Designing a nanobody against a plant tRNA-binding domain

The target, a tRNA-binding domain-containing protein from green plants: MELKVGKVLSVENHPESEKLYVEMVECGEDEPRLICSGLAPYMSKDDVLGKLVIVVANLKPRNMAGMKSNGMLLAASDAAHENVELLCAPEGAVPGERITWDGAENIEPHGVNKVAKKKIWEGVQKDLKTDATKGANWNGLPMLTSAGQCTCASLTDANVG

The starting binder, a nanobody: EVQLVESGGGLVQPGGSLRLSCVGSGRTGKIFESGWYRQAPGQEPEFLARISYSGDTEYADSVKGRFTISRDLAKSTVYLQMDYLKPEDTAVYYCNALFYKTGKYAWGQGTQVTVSS

Residues are numbered sequentially along each chain, not by an antibody scheme. The site on the target combines hydrophobic side chains (Pro15, Val22, Met24, Pro32, Leu34, Met67) with polar and charged ones (Ser10, Glu12, Asn13, Glu16, Glu31, Lys68, Asn70). All structures and binding effects here are computed, not measured in a laboratory.

Step 1. For the L98Q+G103S variant, predicted affinity falls relative to the starting design. Both substitutions add polar groups to the binder's CDR3 loop. Neither design can be placed reliably on the target, so contacts cannot explain the difference.

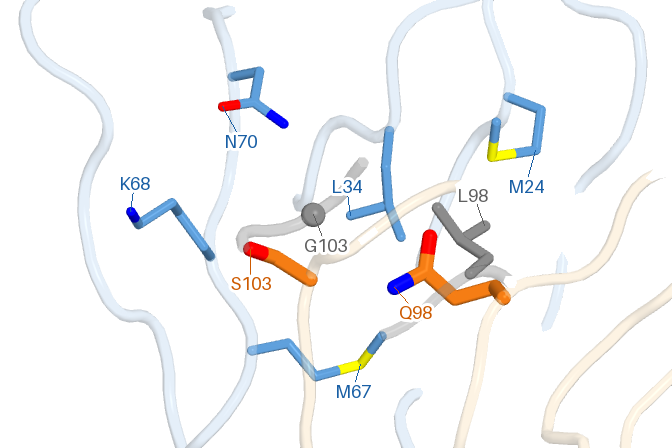
L98Q+G103S near the target's Met24, Leu34, Met67, Lys68 and Asn70, with old side chains gray, new ones orange and target residues blue. These views use one predicted model apiece and draw its polar contacts as dashes; some don't hold up in repeat predictions, and the text doesn't count them.

Step 2. When F32L is introduced into the starting design, predicted binding declines. This CDR1 position stays hydrophobic but loses its ring. The placement remains uncertain, so we can only infer that a larger or aromatic side chain is useful here.

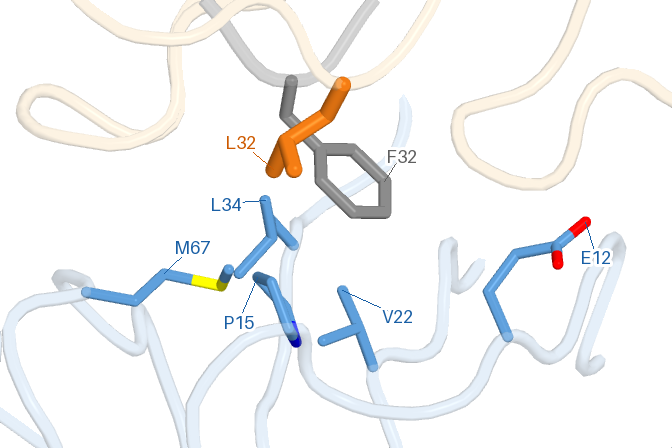
F32L with the target's Glu12, Pro15, Val22, Leu34 and Met67.

Step 3. With K30S+S52G, the complex is expected to form less readily. CDR1 loses a positive charge and CDR2 a hydroxyl, but no dependable model shows whether either matters. The starting design remains the best design so far.

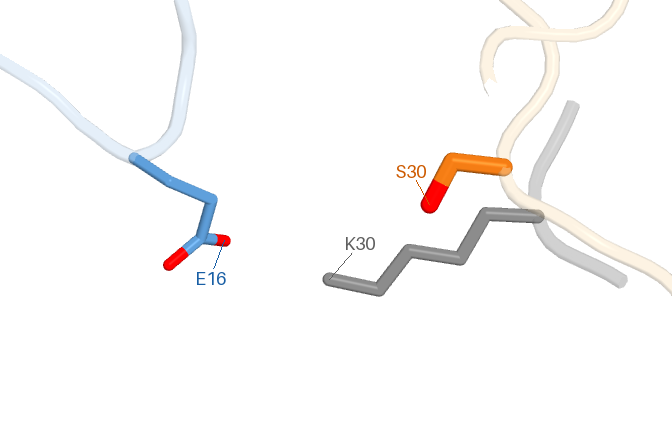
K30S with the target's Glu16.

Step 4. The predicted effect of E33Q+Y100R is favorable, and both substitutions are carried forward. A credible binding arrangement now appears. In CDR3, Arg100 lies against the target's Pro15 and Met67, forms a salt bridge with Glu16, and makes a backbone-to-backbone hydrogen bond with Lys68. In CDR1, Gln33 just brushes the target's Glu12 and Met24. Removing a negative charge and adding a positive one plausibly suits this glutamate-rich surface, though we cannot divide the credit.

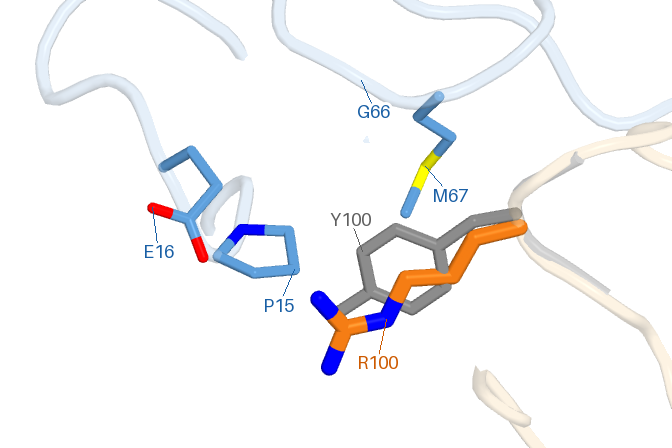
Y100R with the target's Pro15, Glu16, Gly66 and Met67.

Step 5. The modelled grip of the R100N+G103W variant loosens sharply, and its placement becomes uncertain. Asparagine lacks the reach and charge that pair Arg100 with the target's Glu16. The backbone of the binder's Gly103 hydrogen-bonds to the target's Asn70, and a bulky tryptophan may disturb that approach. Either change could be responsible.

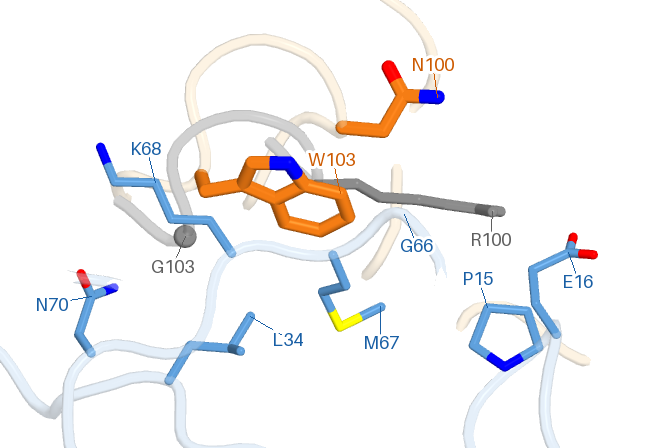
R100N+G103W with the target's Pro15, Glu16, Met67, Lys68 and Asn70.

Step 6. For the L98V variant, predicted affinity rises greatly, and we keep the substitution. Valine rests on the target's Met24 and Leu34, just as leucine does. The new contacts are elsewhere: the binder's Gln33 hydrogen-bonds to the target's Ser10, and its Tyr105 settles on Pro32. The shorter side chain probably lets neighboring residues sit closer.

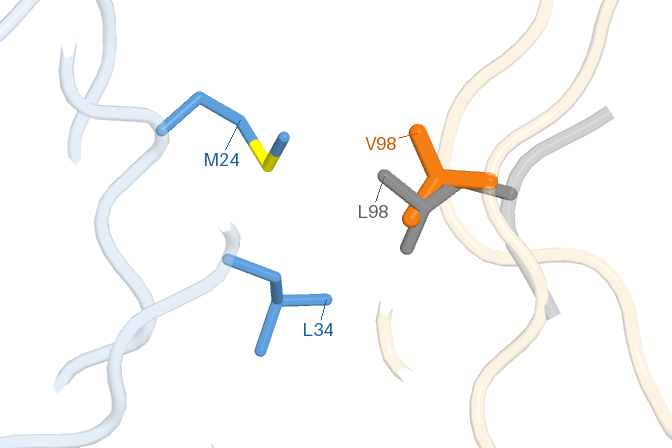
L98V with the target's Met24 and Leu34.

Step 7. When T102F+Y105V is introduced, predicted binding declines. Phe102 preserves threonine's backbone hydrogen bond to the target's Asn70. Val105 still meets the target's Glu31 and Pro32 but, unlike tyrosine, misses Met24. The binder's framework Trp107 gains contact with Glu31, while its Ser54 loses a hydrogen bond to Glu12. Lost reach at 105 is one plausible cause.

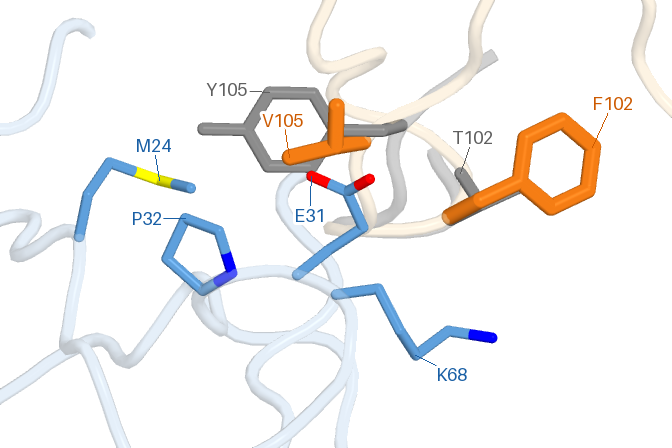
T102F+Y105V with the target's Met24, Glu31, Pro32 and Lys68.

Step 8. With R100Y+Y105H, the complex is expected to form far less readily. Tyr100 still covers the target's Pro15 and Met67, but the backbone bond to Lys68 shifts to the binder's Lys101. His105 hydrogen-bonds to the target's Pro32 backbone yet loses Met24. The binder's Tyr53 and Ser54 lose backbone bonds to Glu12, and Val98 leaves Leu34, suggesting a disturbance across the interface.

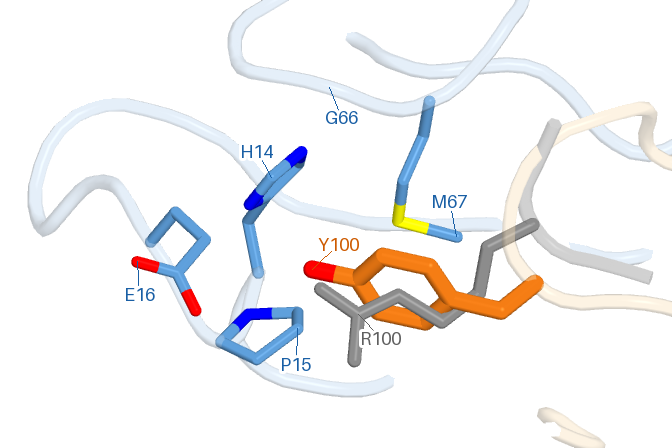
R100Y with the target's His14, Pro15, Glu16 and Met67.

Step 9. The predicted effect of V98L+R100I is strongly unfavorable, and no reliable arrangement survives. Restoring leucine beside the target's Met24 and Leu34 undoes the gain of step 6. Isoleucine may add to the cost by replacing the long arginine that lies along the target's Pro15 and Met67.

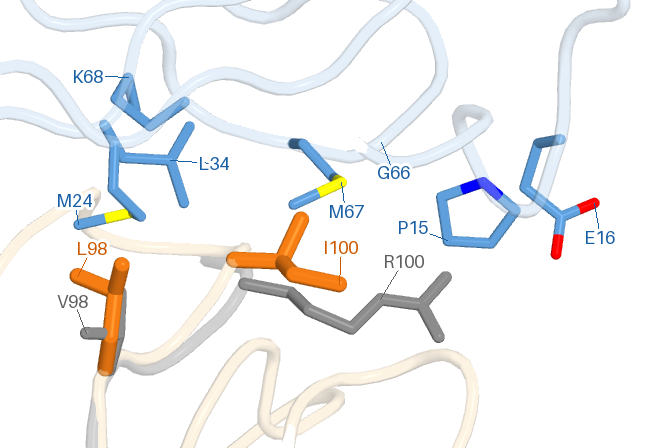
V98L+R100I laid onto the earlier design's pose, with the target's Pro15, Met24, Leu34 and Met67.

Step 10. The modelled grip of the V98I+T102L variant loosens considerably. Ile98 keeps the target's Met24 but loses Leu34. Leu102 only grazes the target's Lys68 and Asn70, without threonine's backbone bond, and the binder's Gln33 lets go of Ser10. Isoleucine, like leucine, is one carbon larger than valine, so crowding at 98 is plausible, though the change at 102 may also contribute.

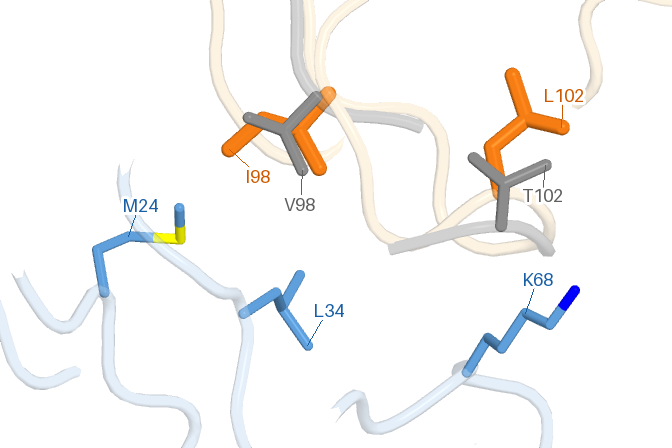
V98I+T102L with the target's Met24, Leu34 and Lys68.

Step 11. For the F32V+Y105Q variant, predicted affinity falls steeply, and the binder can no longer be placed with confidence. In the best design so far, Phe32 touches the target's Glu12, Pro15, Val22, Leu34 and Met67, while Tyr105 spans Met24, Glu31 and Pro32. Removing both rings probably sacrifices too much buried surface.

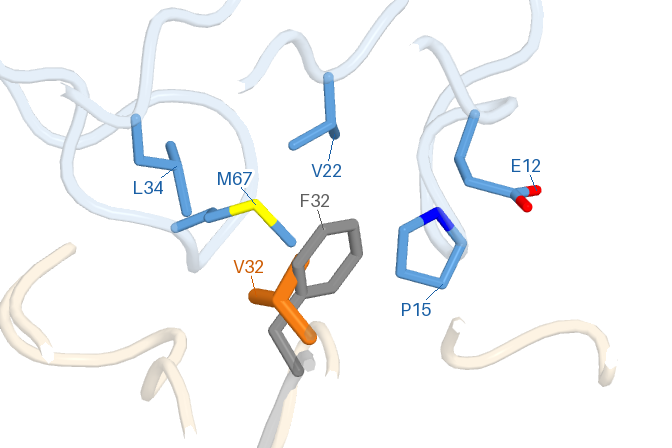
F32V with the target's Glu12, Pro15, Val22, Leu34 and Met67.

Step 12. When Y53S+Y105N is introduced, predicted binding declines sharply. In CDR2, Tyr53 rests on the target's Pro15 and bonds through its backbone to Glu12, whereas serine makes no lasting contact. The binder's Ser54 also loses its bonds to Glu12, although Ser52 now touches it. Asn105 keeps Glu31 and hydrogen-bonds to the Pro32 backbone but misses Met24. Small polar groups seem poor replacements for these rings.

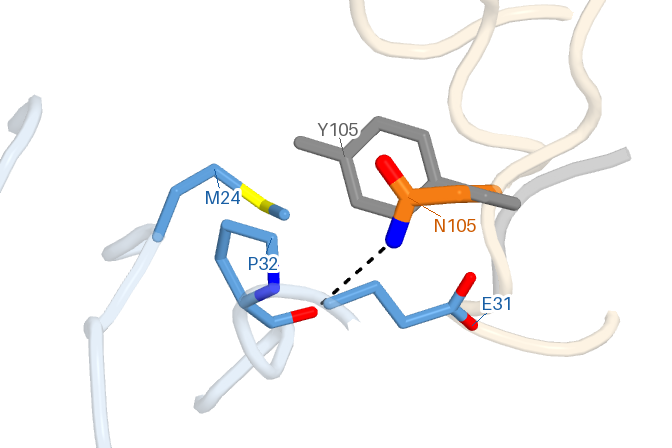
Y105N with the target's Met24, Glu31 and Pro32.

Step 13. With R100I+Y105F, the complex is expected to form less readily. Phe105 retains all of tyrosine's packing. Ile100 keeps the target's Met67 and the Lys68 backbone bond but loses Pro15, and the Gln33 bond to Ser10 disappears. The contacts point toward position 100, though the missing hydroxyl at 105 may matter too.

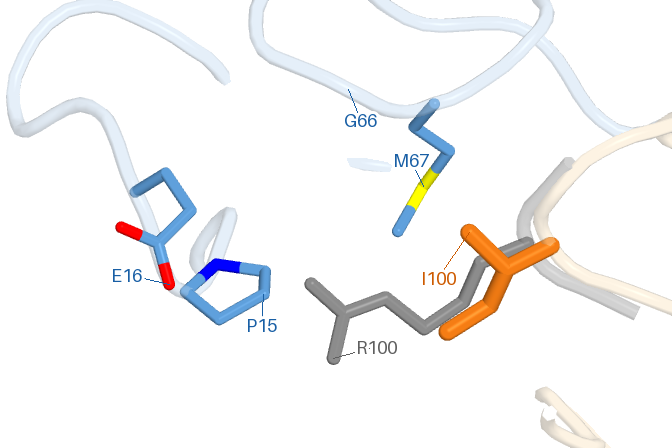
R100I with the target's Pro15, Glu16, Gly66 and Met67.

Step 14. The predicted effect of F32Y+Y105L is strongly unfavorable. Tyr32 hydrogen-bonds to the target's Glu12 but loses Pro15, and Leu105 retains only Glu31. The Gln33 bond to Ser10 is lost again. A hydroxyl may fit poorly in the largely hydrophobic patch around position 32, but reduced packing at 105 could equally explain the result.

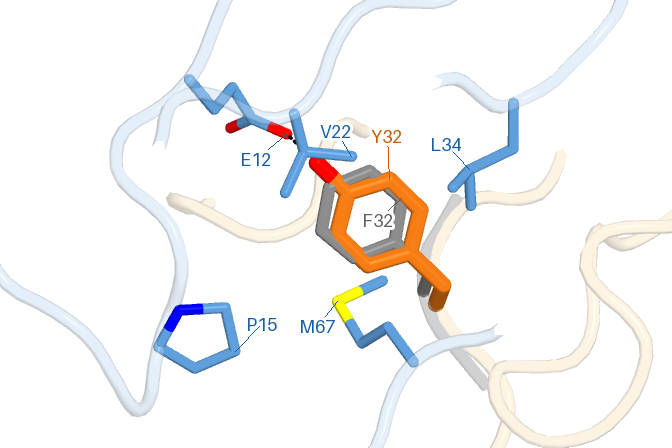
F32Y with the target's Glu12, Pro15, Val22, Leu34 and Met67.

Step 15. The modelled grip of the F32W+R100L variant neither tightens nor loosens appreciably, and the pair is not kept. Trp32 touches the same target residues as phenylalanine. Leu100 holds Met67 and the Lys68 backbone but loses Pro15, while Gln33 releases Ser10. Both substitutions may be tolerated, or one may offset the other. Either way, arginine is not indispensable.

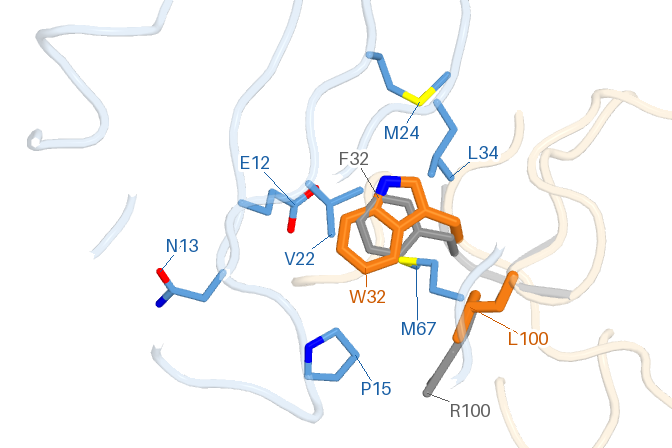
F32W+R100L with the target's Glu12, Pro15, Val22, Leu34 and Met67.

Step 16. For the Y53W+F99L variant, predicted affinity rises, and both substitutions are kept. Trp53 retains contact with the target's Pro15 and a hydrogen bond to Glu12, and adds packing on Asn13 and a bond to its backbone. This comes despite the binder's Ser54 releasing Glu12 and Gln33 releasing Ser10. Position 99, in CDR3, makes no persistent target contact before or after. The larger ring is the likelier cause, but an indirect effect of Leu99 remains possible.

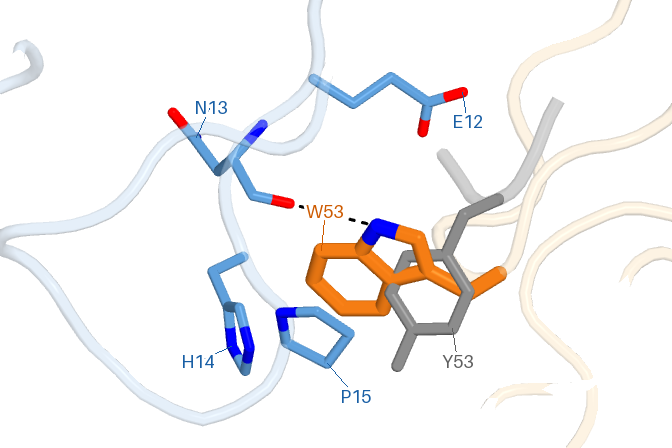
Y53W with the target's Glu12, Asn13, His14 and Pro15.

The best design overall carries E33Q+Y53W+L98V+F99L+Y100R: EVQLVESGGGLVQPGGSLRLSCVGSGRTGKIFQSGWYRQAPGQEPEFLARISWSGDTEYADSVKGRFTISRDLAKSTVYLQMDYLKPEDTAVYYCNAVLRKTGKYAWGQGTQVTVSS

It is predicted to bind far better than the starting design, with moderate confidence in the modelled interface.

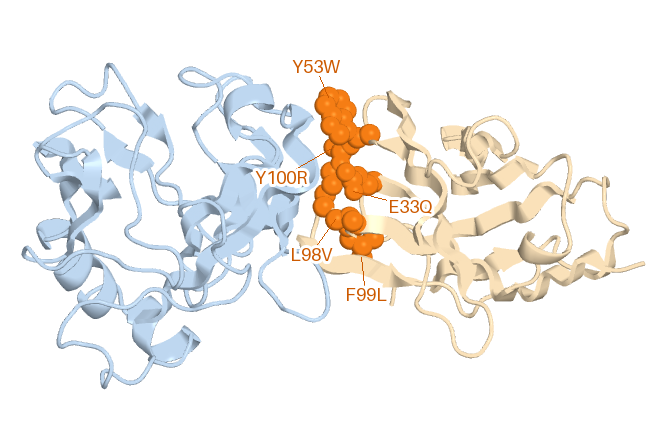
The whole final complex, with the target pale blue, the binder pale orange and side chains that differ from the start as orange spheres.

What does this target want? The predictions favor aromatic rings at three binder positions: phenylalanine, or perhaps tryptophan, at 32 against the target's Val22, Met24, Leu34 and Met67; tryptophan at 53 against Asn13 and Pro15; and tyrosine at 105 across Met24, Glu31 and Pro32. They favor compact valine at 98, the only gain traced to a single substitution. Arginine suits 100, covering Pro15 and Met67 while its backbone bonds to Lys68, although the Glu16 salt bridge does not persist.

Hydrogen bonds complete the modelled interface. The binder's Gln33, Ser52 and Trp53 engage the target's Glu12, the backbones of Thr102 and Gly103 engage Asn70, and Trp107 engages Glu31. The predictions argue against shrinking the rings, enlarging 98, or trading packing for an extra hydrogen bond, and more tentatively against an acid at 33 or bulk at 102 and 103. Most of these preferences are inferred from paired substitutions.